# Mutating a nanobody against a Silvanigrellales protein

The target was a nucleotide modification associated domain-containing protein from Silvanigrellales.

Target sequence: MNNRAFIIRIGANLKENKGLSPIFKDNTYEYIPSPLENTLNINKHHNHRHYSKMNCQNEHLVGMHMSSFVDEGTGHLDPEFYTFTYGETRAPYITQLKKLKDGDMILFSILLQKYDIKKDNFVLNGEPHIYILGFFTIHDVKNNIHEFQGPFTESSIKGFEKNCNEHIIYRNNHISTPGNKKLLLIQGDKNHSIIFKTPFRISKEEKIQSKIAKRWGIDASPKSMQLNWCQNIENIKNDLYDHGNLNRWLEWNIP

Starting nanobody: DVQLVESGGGLVHPGGSLRLSCAASGRTFSKYPMGWFRQAPGKDREFVAAINSKGIIIYYADSVQGRFTISRDNDKNSVYLQMNSLKPEDTAVYYCAALRGGLYPPTEADVDYWGRGTQVTVSS

All structures and outcomes below were computed predictions, and none was confirmed by experiment.

## The CDR2 loop

The first design put I56P into the binder's CDR2. The starting nanobody could not be placed reliably on the target, so I56 had no assignable contacts. The predicted effect on binding was a probable impairment. The mutant's placement was also uncertain, leaving no contacts to explain the result, although proline generally restricts a backbone and removes an amide hydrogen.

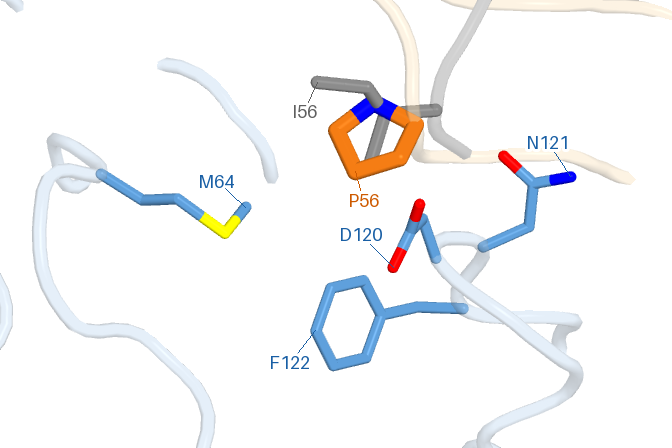
I56P is shown with the old side chain in gray, the new one in orange, and target residues M64, D120, N121 and F122 in blue. Only one of the repeated predictions is pictured each time, with dashes for its possible hydrogen bonds; a bond that most other predictions lack is treated as absent in the text.

The next design, I56N, exchanged the same isoleucine for a polar amide of similar size. Introduced into the binder, it compromised the predicted affinity. No trustworthy complex emerged, so the loss of hydrophobic surface was only a possible cause.

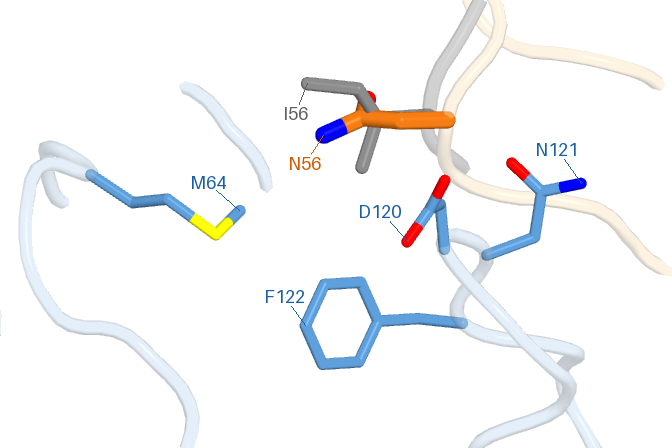
I56N is shown with target residues M64, D120, N121 and F122.

Y59W enlarged an aromatic residue of CDR2 whose partners were likewise unknown. The computed outcome for engagement of the target was a loss. The nanobody still had no settled position, and nothing showed why the larger ring did worse.

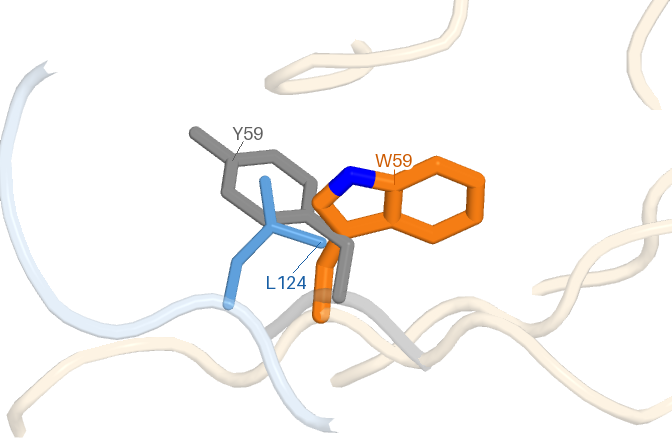
Y59W is shown with target residue L124.

G55N added a side chain to a binder glycine with no established contacts. The prediction was a probable weakening of binding. Placement remained unreliable. Glycine allows unusual backbone angles, and the loop may have needed that freedom.

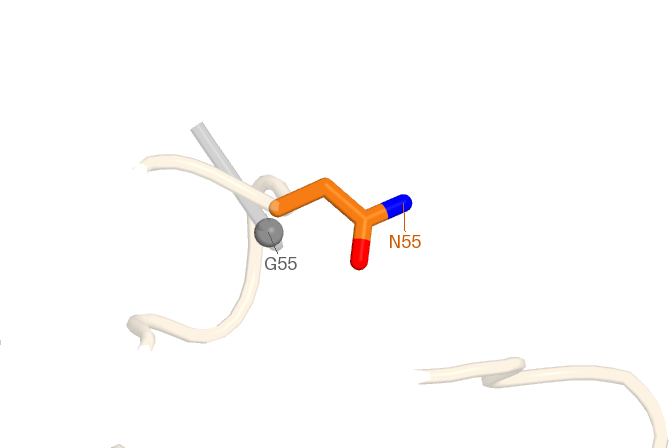
G55N is shown with the old binder laid onto the new pose and no target residue near enough to draw.

I56A cut the binder's isoleucine, still without defined partners, down to a methyl side chain. It gave a lower modelled affinity and again no dependable complex. Together with proline and asparagine, alanine suggested a preference here for a larger hydrophobic side chain.

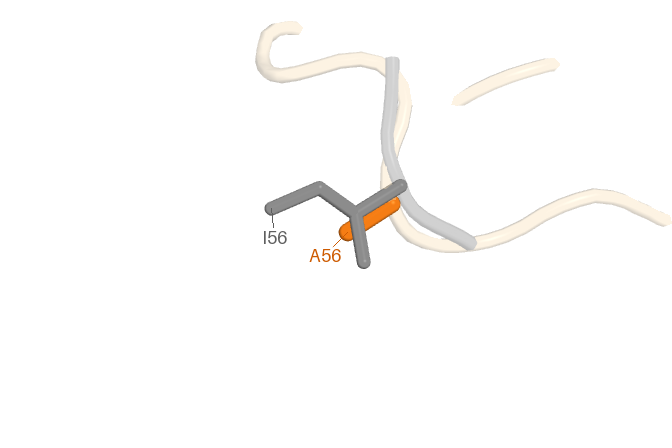
I56A is shown with the old binder overlaid on the new pose and no target residue within drawing distance.

I57V shortened the neighboring binder isoleucine, whose contacts were also undefined. Its predicted result for target engagement was a loss, and the starting nanobody remained the incumbent. Reduced hydrophobic reach was a plausible cause, but the model was too uncertain to support it.

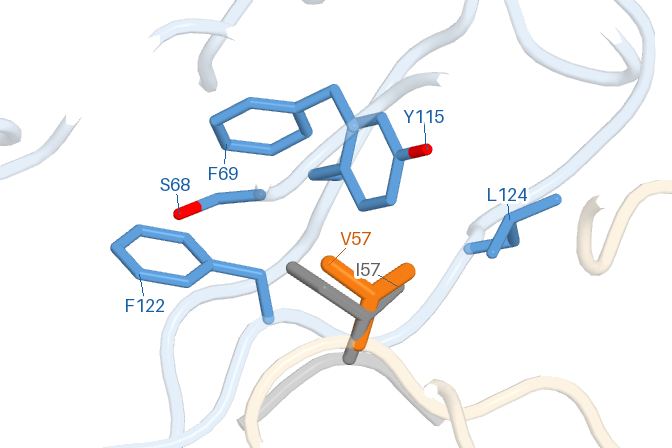
I57V is shown with target residues S68, F69, Y115, F122 and L124.

## Position 105 in CDR3

P105K replaced a rigid proline in the binder's CDR3, which had no assignable contacts, with a flexible, positively charged lysine. The predicted effect on binding was a large improvement, and this design became the incumbent. The nanobody now had a credible position, in which K105 formed a salt bridge with target E127. The charge pair probably helped locate the binder, although releasing the proline's backbone constraint may also have contributed.

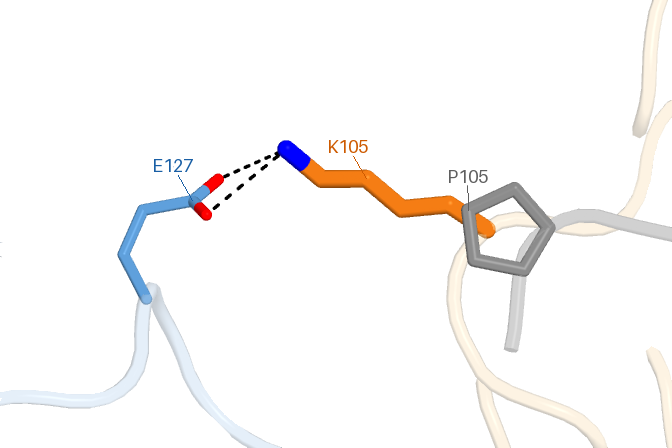
P105K is shown with target residue E127.

## Side chains across CDR2 and CDR3

With P105K carried forward, Y59K replaced a binder tyrosine that rested against target L124. The expected affinity was conserved, and the incumbent stayed. K59 also lay against target L124, and the backbone of binder G55 gained a hydrogen bond to target N121. The hydrocarbon stem of lysine could apparently stand in for the ring, while the added bond brought no evident net benefit.

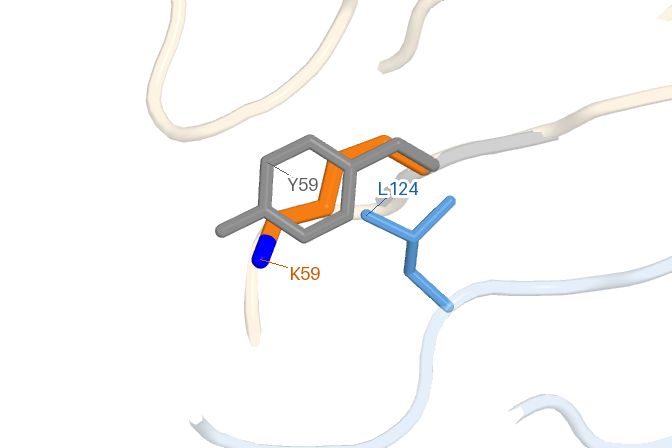
Y59K is shown with target residue L124.

I57K introduced a charge where the binder's isoleucine nestled against target F69, Y115 and F122. The computed outcome for engagement was a large loss. The nanobody could no longer be placed with confidence. A likely reason was that lysine's charged tip would have to shed water among these aromatic rings without a compensating acidic partner.

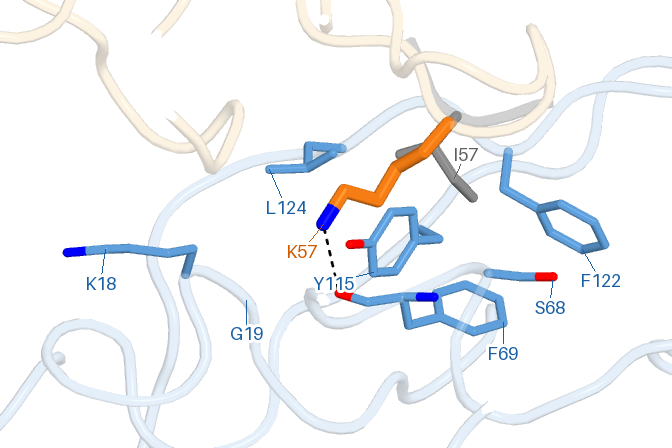
I57K is shown with target residues K18, G19, S68, F69, Y115, F122 and L124.

K105S put a short, neutral side chain in place of the binder lysine that paired with target E127. The prediction for binding was a severe impairment, and the complex again became uncertain. Serine, like lysine, lacks proline's ring, so freeing the backbone was evidently not enough. The benefit of lysine more likely depended on its charge and reach.

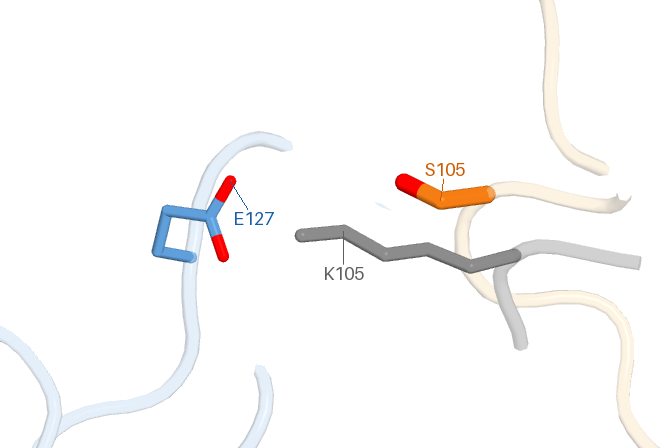
K105S is shown with target residue E127.

I56V trimmed a binder isoleucine that touched target F122 and shared a backbone-to-backbone hydrogen bond with it. The mutation left the predicted affinity about the same and was not kept. V56 preserved both interactions, and the backbone of binder G55 gained a hydrogen bond to target N121. Valine and isoleucine are both hydrophobic and beta-branched, which favors the extended backbone needed to pair with a strand. That could explain why proline, asparagine and alanine fared worse, though those were tried without K105.

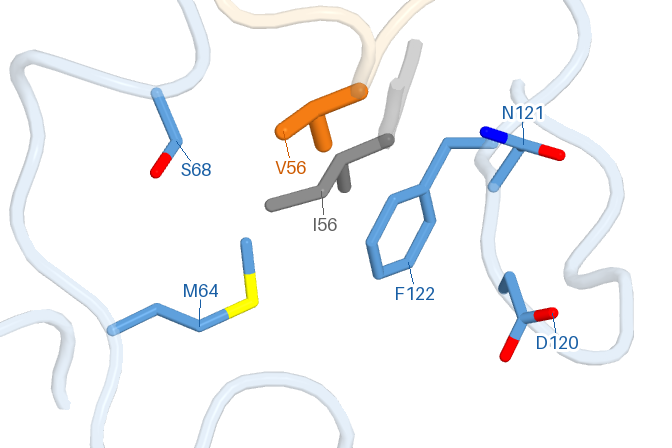
I56V is shown with target residues M64, S68, D120, N121 and F122.

I57L moved the branch point of the binder side chain lying against target F69, Y115 and F122. The modelled outcome for engagement was an improvement, and this design became the incumbent. L57 met the same aromatic residues, so the contacts alone did not explain the gain. With size and hydrophobicity nearly unchanged, leucine's shape presumably fitted the rings better.

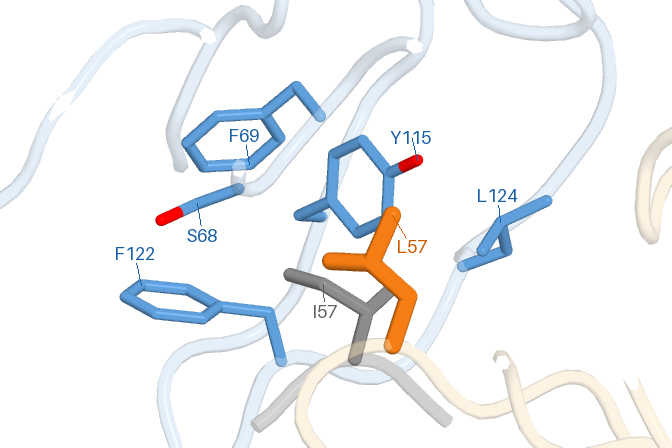
I57L is shown with target residues S68, F69, Y115, F122 and L124.

On the incumbent carrying P105K and I57L, L57M substituted an unbranched side chain for the leucine touching target F69, Y115 and F122. The predicted effect on binding was a large impairment. M57 kept those partners and also reached target S68, so touching more of the target did not make a better design. Methionine's flexibility may have been costly at a site that seemed to prefer a compact, branched group.

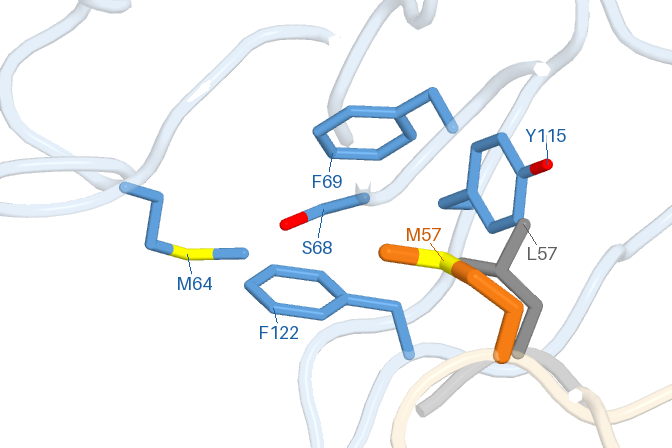
L57M is shown with target residues M64, S68, F69, Y115 and F122.

Y59K was then tried with L57 in place, again replacing the binder tyrosine beside target L124. The computed affinity was essentially conserved, and the tyrosine stayed. K59 maintained the contact with target L124. The repeated result suggested that this position did not require an aromatic ring, although the earlier tryptophan design cautioned against extra bulk.

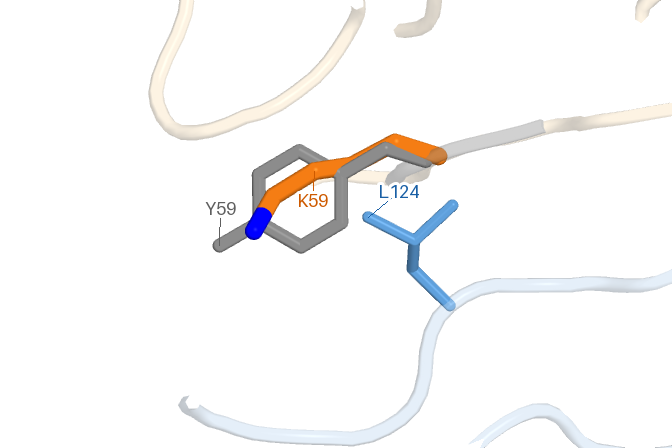
Y59K is shown beside target residue L124.

A109G removed the methyl group from a binder CDR3 alanine that made no persistent contact with the target. The predicted outcome for engagement was no appreciable change, and the incumbent was retained. G109 also lacked a lasting partner, so this position probably contributed little to the interface.

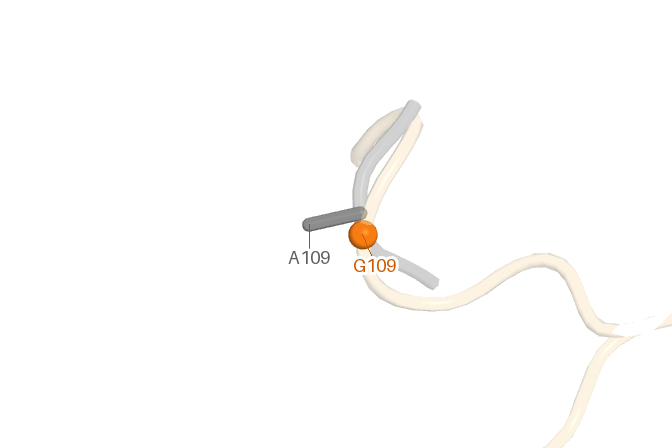
A109G is shown with no target residue close enough to draw.

## The assembled interface

The best design carried I57L and P105K. Its predicted binding was far better than that of the starting nanobody, and its interface was modelled with moderate confidence.

Best design: DVQLVESGGGLVHPGGSLRLSCAASGRTFSKYPMGWFRQAPGKDREFVAAINSKGILIYYADSVQGRFTISRDNDKNSVYLQMNSLKPEDTAVYYCAALRGGLYKPTEADVDYWGRGTQVTVSS

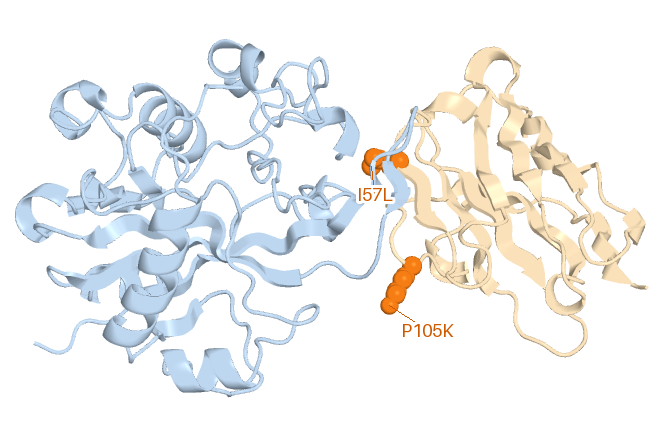
The whole complex is shown with the target in pale blue, the binder in pale orange and the side chains that differ from the start as orange spheres.

In this model, CDR2 ran along a target strand. Binder I56 made a backbone hydrogen bond with target F122, and binder I58 paired its backbone with those of target F122 and L124. I56 also leaned on target S68 and F122, and I58 on target N121. Binder Y59 and framework Y60 met target L124 and V123, respectively, while binder K54 hydrogen-bonded to S67 in a target helix.

From CDR3, Y104 lay against target L124, E127 and P128. The salt bridge seen when K105 was introduced was not among this model's steady contacts, so the preference for lysine was better supported than its exact role.

Overall, the predictions favored leucine at binder position 57, against the target's aromatic F69, Y115 and F122, and lysine at binder position 105, probably to complement target E127. Elsewhere in the binder, they favored keeping G55 and a beta-branched hydrophobic residue at 56, and they accepted tyrosine or lysine at 59 and alanine or glycine at 109. They disfavored asparagine at 55, proline, asparagine or alanine at 56, valine at 57 and tryptophan at 59. They weighed most heavily against lysine or methionine at 57 and against giving up the lysine at 105.